User: The target is a colicin D domain-containing protein from Mycobacteriales.

Target sequence: MIDEVPLQTDLRQIEEKYSQHAEDFGVTDPRGRAGFGNFDRALKQFVDDPATMHIQGTFRGQPAILNYNPDSGLCVIQKPDGTFISGWKLSPEQTHNVLTRGSL

Starting nanobody, numbered sequentially: QVKLQESGGGLVQPGGSLRLSCASSVPISTFLSTGWYRQAPGKQRELVAGILRTGGTYYADSVKGRFTISRDDAKNTVFLQMNSLTTEDTAVYYCNASLRIGRNLPYYWGQGTQVTVSS

Predicted complex (target, then binder):
């Protein structure tokens, strides 16, 4: 595991992932500016949470940081430079792979 | 440091059952994930079943409905109940566990136990 790398987001990425994933992070606002802002904040708070593990690994075969929280089962994925890729609540199989092989 | 020991393997006829046990030298309540793997001769080791600390389970399609993973924290043991066995289930079965130790996420393997399904 590594130290936290600050999550870097932009509005386009937030908009792209909102409908599929915002609710996993407790964001239930209608799609729009307030919802996108709340999702961005929720993702950054998640990565900054002391209980979140920062696992250096891979996503779809590419180097990535897998920010996994064992209490919630949530994961936020970023590139090594901090760029947000995606995030969701992992299935048991995905969780096992993250914990044993560092991969998604 | 962490030791896992499998038991319960053996010879069984098709349609029979076996219960595998994985005993741990440390409390299994500390494990984030525990899984059973198997490896048949000439094949790659494959994940068969897994159980998370939170209770979530996973099964390979080939064993769904026939195998059940469970754990008993008081007995410090993870189990694999294997029912309706076929010759395709013949393999060495290994348990594996992952836990957080400081800044590390090590994982450990047992030595394996042979399961042979044969007439």
């Amino acid at each position: 595991m590594i130290d936290e790398v600050p999550l870097q987001t932009d509005l386009r990425q937030i908009e792209e992932k909102y409908s599929q994933h915002a609710e996993d992070f407790g964001v239930t606002d209608p799609r729009g500016r307030a919802g996108f802002g709340n999702f961005d904040r929720a993702l950054k708070q998640f990565v900054d949470d002391p209980a979140t593990m920062h696992i250096q690994g891979t996503f779809r075969g590419q180097p990535a940081i897998l920010n996994y929280n064992p209490d919630s089962g949530l994961c936020v994925i970023q590139k090594p430079d901090g760029t947000f890729i995606s995030g969701w609540k992992l299935s048991p199989e995905q969780t096992h792979n993250v914990l044993t092989r560092g991969s998604l | 440091q962490v030791k896992l020991q499998e038991s319960g393997g053996g010879l069984v006829q098709p349609g029979g059952s076996l219960r595998l046990s994985c005993a741990s030298s440390v409390p299994i309540s500390t494990f984030l994930s525990t899984g059973w793997y198997r490896q048949a001769p000439g094949k790659q080791r494959e994940l068969v079943a897994g159980i998370l600390r939170t209770g979530g389970t996973y099964y390979a399609d080939s064993v769904k409905g026939r195998f059940t993973i469970s754990r008993d924290d008081a007995k410090n043991t993870v189990f694999l109940q294997m029912n309706s066995l076929t010759t395709e289930d013949t393999a060495v079965y290994y348990c594996n566990a992952s836990l957080r130790i400081g800044r590390n996420l090590p994982y450990y393997w047992g030595q394996g136990t042979q399961v042979t399904v044969s007439s």

Expert: All structures and binding effects here are computed predictions, not measurements.

User: The binder's Tyr107, in CDR3, only grazes target Thr100. How does Y107Q look for binding?

Expert: Promising: predicted binding improves, and this variant becomes the template. Gln107 packs against target Thr100 and hydrogen-bonds to its backbone, which may outweigh binder Leu105 losing touch with target Ile55.

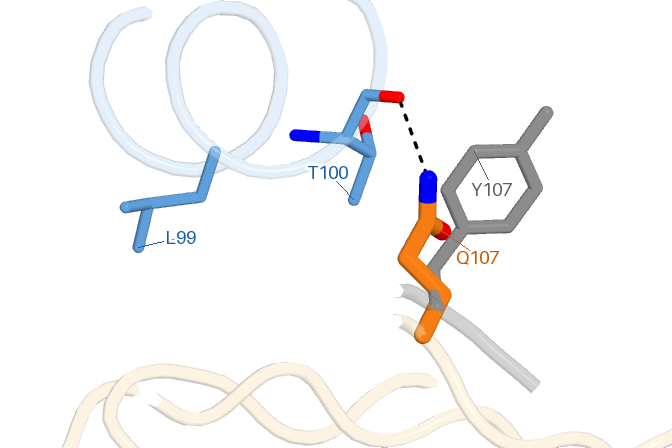
Y107Q beside target Leu99 and Thr100, with the old side chain gray, the new one orange and target residues blue. The close-ups each come from a single predicted structure, whose polar contacts are dashed; the discussion ignores those that don't recur across predictions.

User: In CDR1, Leu32 packs against target Met53, Pro70 and Leu99, Ser33 hydrogen-bonds to target His96, and Gly35 skims that histidine. If we introduced L32A/S33Q/G35Y, should we expect improvement?

Expert: No, expect a steep decline, with no reliable binding pose. Shrinking Leu32 may remove important hydrophobic packing, but the mutations' effects are entangled.

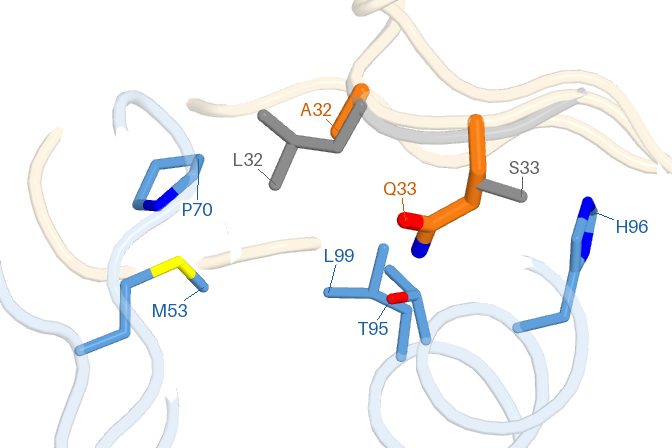
L32A and S33Q overlaid on the template's pose, near target Met53, Pro70, His96 and Leu99.

User: Leu52, in CDR2, rests on target Pro92 and Thr95. Is the L52Y variant expected to keep, gain or lose binding?

Expert: It is likely to lose binding. Tyr52 keeps those contacts and reaches target His96, while binder Ser33 loses its hydrogen bond there. The ring may fit this helix less comfortably in the current template.

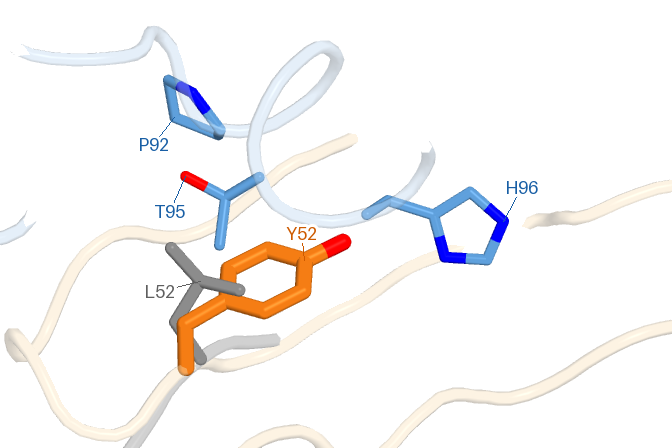
L52Y with target Pro92, Thr95 and His96.

User: Gly35 makes only faint contact with target His96. Does G35Y alone strengthen or weaken the complex?

Expert: Neither, in the prediction. Tyr35 packs on target His96, and the binder gains contacts with target Met1, Ile2 and Pro70. Losing Ser33's hydrogen bond and some packing on target Pro92 and Leu99 may cancel those gains.

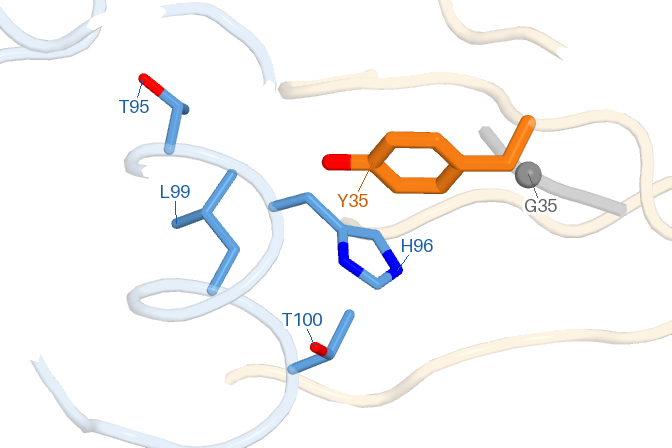
G35Y with target Thr95, His96, Leu99 and Thr100.

User: Gly56, in CDR2, just brushes target Pro92. How does G56E look?

Expert: Unremarkable, with predicted binding about unchanged. Glu56 forms a salt bridge with target Lys89 and packs on Pro92, while the binder's Ser33 bond disappears. Exposed salt bridges often yield little because water already satisfies both charges.

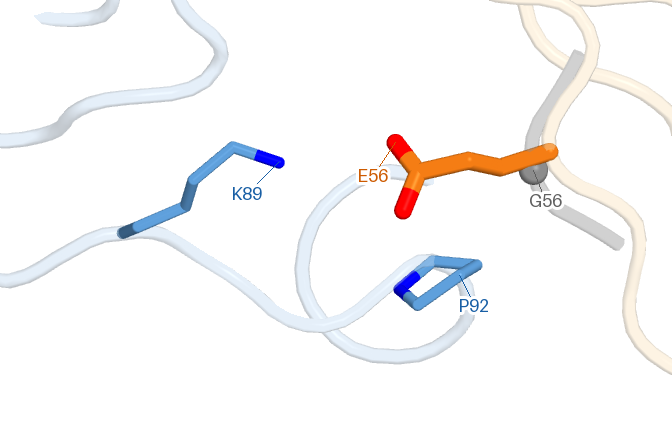
G56E with target Lys89 and Pro92.

User: Tyr58, also in CDR2, lies against target Pro92 and Glu93. Should we expect Y58E to improve the binder?

Expert: No, expect a decline. Glu58 keeps those contacts and adds target His96, but the binder's Ser33 bond is lost. The likely problem is repulsion between the new negative charge and target Glu93.

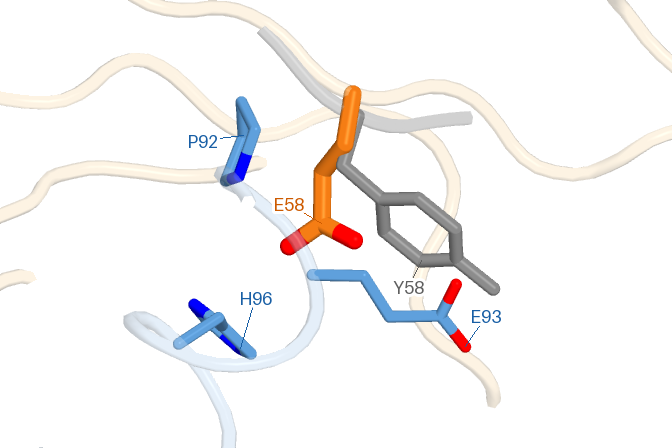
Y58E with target Pro92, Glu93 and His96.

User: Back at Gly56, with its slight touch on target Pro92, would G56R keep, gain or lose binding?

Expert: It is likely to lose binding. Arg56 packs on target Pro92 and hydrogen-bonds to the Leu90 backbone, but brings positive charge near target Lys89. Since the tolerated glutamate also costs the binder's Ser33 bond, repulsion is the better explanation.

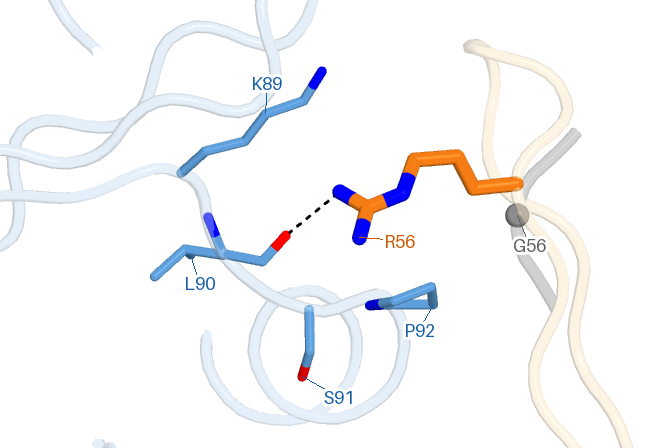
G56R with target Lys89, Leu90 and Pro92.

User: Ser33 bonds to target His96, Leu52 packs on target Pro92 and Thr95, and Gly56 grazes that proline. Does S33Y/L52F/G56L strengthen or weaken the complex?

Expert: It is predicted to weaken it. Tyr33 packs on target His96, Phe52 adds target His96 and Leu99, and Leu56 rests on target Pro92. Meanwhile, CDR3 loses contacts with target Met53 and Leu99 and its hydrogen bond to target Thr100. The combined bulk may shift the binder.

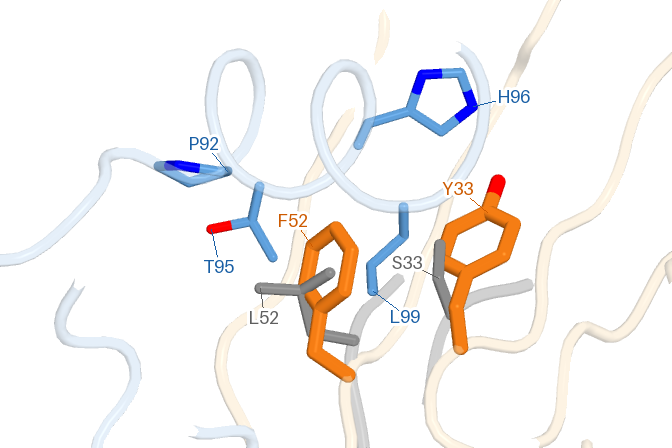
L52F and S33Y with target Pro92, Thr95, His96 and Leu99.

User: How does L52R look, replacing the leucine against target Pro92 and Thr95?

Expert: Very poor; predicted binding deteriorates sharply, and no dependable pose emerges. A long, charged side chain probably suits this close, largely nonpolar contact badly.

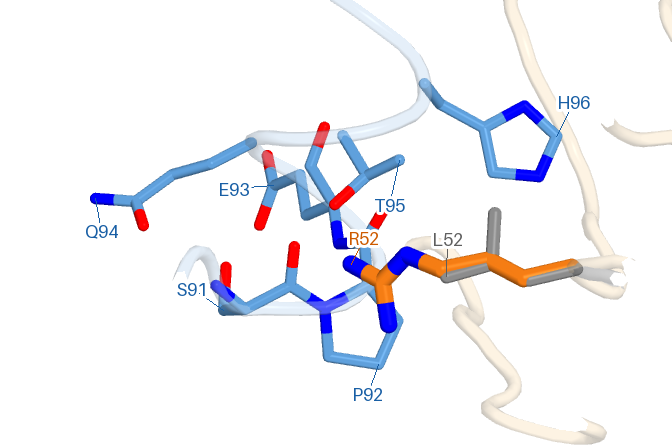
L52R overlaid on the template's pose, near target Pro92, Thr95 and His96.

User: Gly56 skims target Pro92, Tyr58 packs on target Pro92 and Glu93, and CDR3's Leu105 on target Met53 and Leu99. Should we expect improvement from G56A/Y58N/L105N?

Expert: No, expect a large decline, with the binder's placement uncertain. Polar asparagine may be ill suited to the hydrophobic patch under position 105, though no mutation is isolated here.

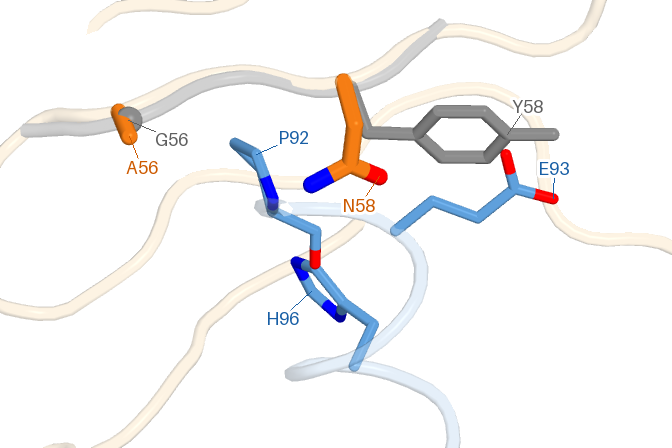
Y58N and G56A overlaid on the template's pose, near target Pro92, Glu93 and His96.

User: In CDR2, Gly50 has no stable target contact and Thr54 hardly reaches target Pro70, while Leu105 sits on target Met53 and Leu99. Would G50A/T54A/L105E keep, gain or lose binding?

Expert: It is likely to lose a great deal, again without a trustworthy pose. Burying glutamate against hydrophobic residues is a plausible cause, although the alanines could contribute.

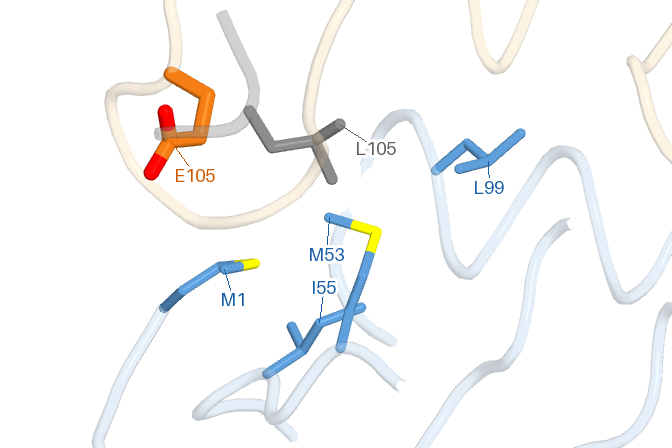
L105E with target Met1, Met53, Ile55 and Leu99.

User: Ile101, in CDR3, makes no lasting contact with the target. Does I101V strengthen or weaken the complex?

Expert: It is predicted to do neither. Val101 also stays clear of the target, so trimming this side chain probably matters little.

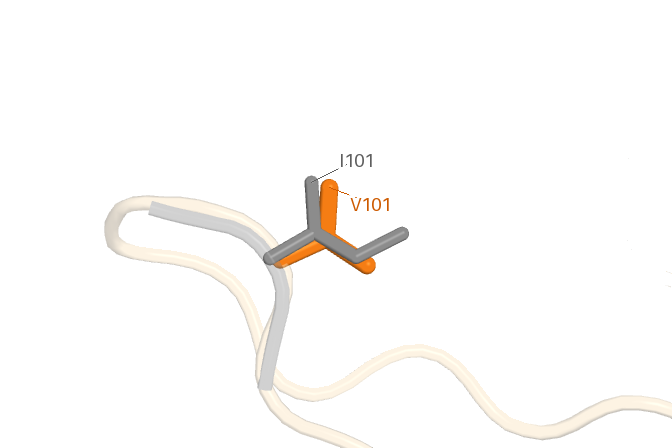
I101V, with no target residue close enough to draw.

User: CDR2's Ile51 has no consistent target contact, Thr57 brushes target Pro92, and CDR3's Gly102 brushes target Met1. How does I51A/T57N/G102Y look?

Expert: Poor; predicted binding deteriorates. Ala51's backbone hydrogen-bonds to target His96, while Asn57 and Tyr102 remain peripheral. The binder's Ser33 bond is lost, and its Gln107 switches from the backbone of target Thr100 to that of Leu99. These contacts offer no clear explanation.

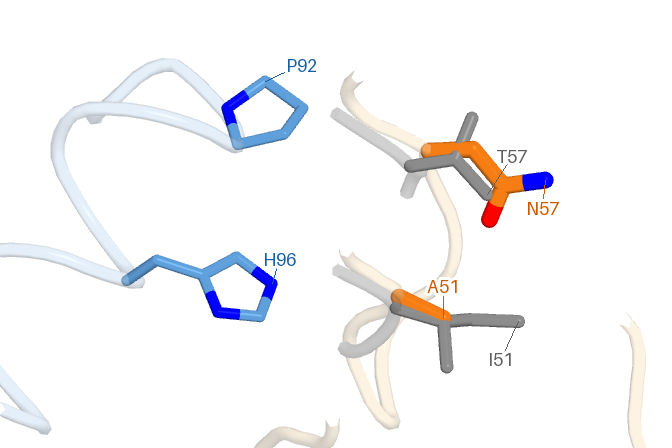
I51A and T57N with target Pro92 and His96.

User: Leu105 packs against target Met53 and Leu99. If we introduced L105M, should we expect improvement?

Expert: Yes, a large improvement is expected, and this becomes the template. Met105 packs on target Met53, binder Arg53 gains target Pro70, and binder Arg100 hydrogen-bonds to the backbone of target Ala51. Yet Met105 leaves target Leu99, and the binder's Ser33 and Gln107 bonds vanish. Flexible, nonpolar methionine may let the binder settle better, though the contacts hardly explain so large a gain.

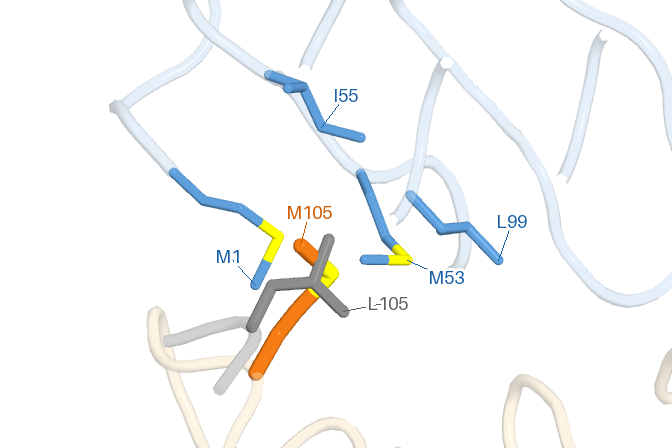
L105M with target Met1, Met53, Ile55 and Leu99.

User: Leu52 packs on target Pro92 and Thr95. Tyr58 now touches target Pro92 and hydrogen-bonds to His96, while CDR3's Ser98 has no firm contact. Would L52Y/Y58N/S98V keep, gain or lose binding?

Expert: It is likely to keep it, so the template stands. Tyr52 adds target His96, Asn58 contacts target Pro92 and Glu93, Val98 grazes target Leu99, and Met105 reaches target Ile55. L52Y alone lowers predicted binding in the earlier template, so its cost apparently depends on its surroundings.

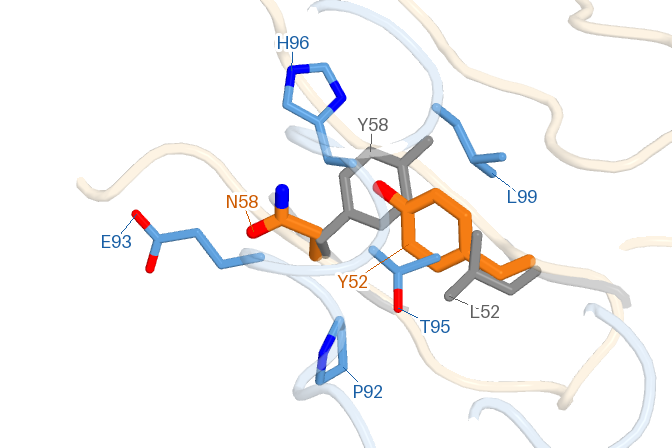
L52Y and Y58N with target Pro92, Glu93, Thr95 and His96.

User: CDR1's Thr34 has no steady partner on the target. Arg100 packs on target Met1 and Met53 and bonds to the Ala51 backbone. Arg103 pairs backbones with target Met1 and forms a salt bridge with Asp3. Does T34A/R100H/R103K strengthen or weaken the complex?

Expert: It is predicted to strengthen it, and all three mutations are kept. Ala34 stays off the target, and His100 retains the methionine packing without the backbone bond. Lys103 preserves both of arginine's interactions and also packs on target Met1. A snugger fit at the target's N-terminus may help, but no single mutation can be credited.

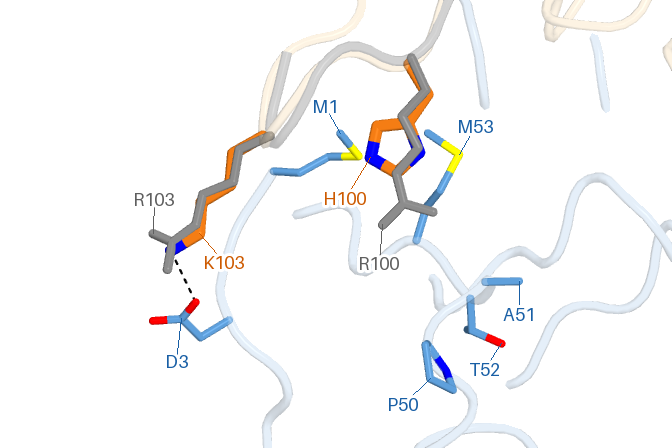
R100H and R103K with target Met1, Asp3, Ala51 and Met53.

User: Which design is best overall?

Expert: The one carrying T34A/R100H/R103K/L105M/Y107Q, predicted to bind far better than the start, with a confidently modelled interface.

Final sequence: QVKLQESGGGLVQPGGSLRLSCASSVPISTFLSAGWYRQAPGKQRELVAGILRTGGTYYADSVKGRFTISRDDAKNTVFLQMNSLTTEDTAVYYCNASLHIGKNMPQYWGQGTQVTVSS

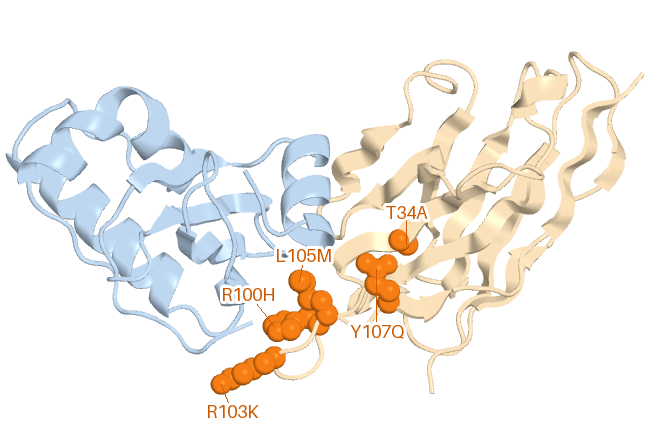
The final complex, with the target pale blue, the binder pale orange and side chains differing from the start as orange spheres.

User: What does this target want from a binder?

Expert: The predictions favor nonpolar packing around target Met53, supplied by the binder's Leu32, His100 and especially Met105. Leu32 also covers target Pro70 and Leu99, and the other two reach target Met1. Glutamine is favored over tyrosine at binder position 107, although its hydrogen bond does not persist.

Along the target's Pro92 to His96 helix, the modelled interface uses hydrophobic Leu52, framework Leu47 and Tyr58, whose ring packs while its hydroxyl can hydrogen-bond. Positive side chains at binder positions 53 and 103 pair with target Asp71 and Asp3, respectively.

The predictions argue against arginine at binder position 52, positive charge at 56 beside target Lys89, and negative charge at 58 beside target Glu93. Polar replacements at 105 and shrinking Leu32 also look risky, though both appear only alongside other mutations. Extra bulk against target His96 adds contacts without improving predicted binding.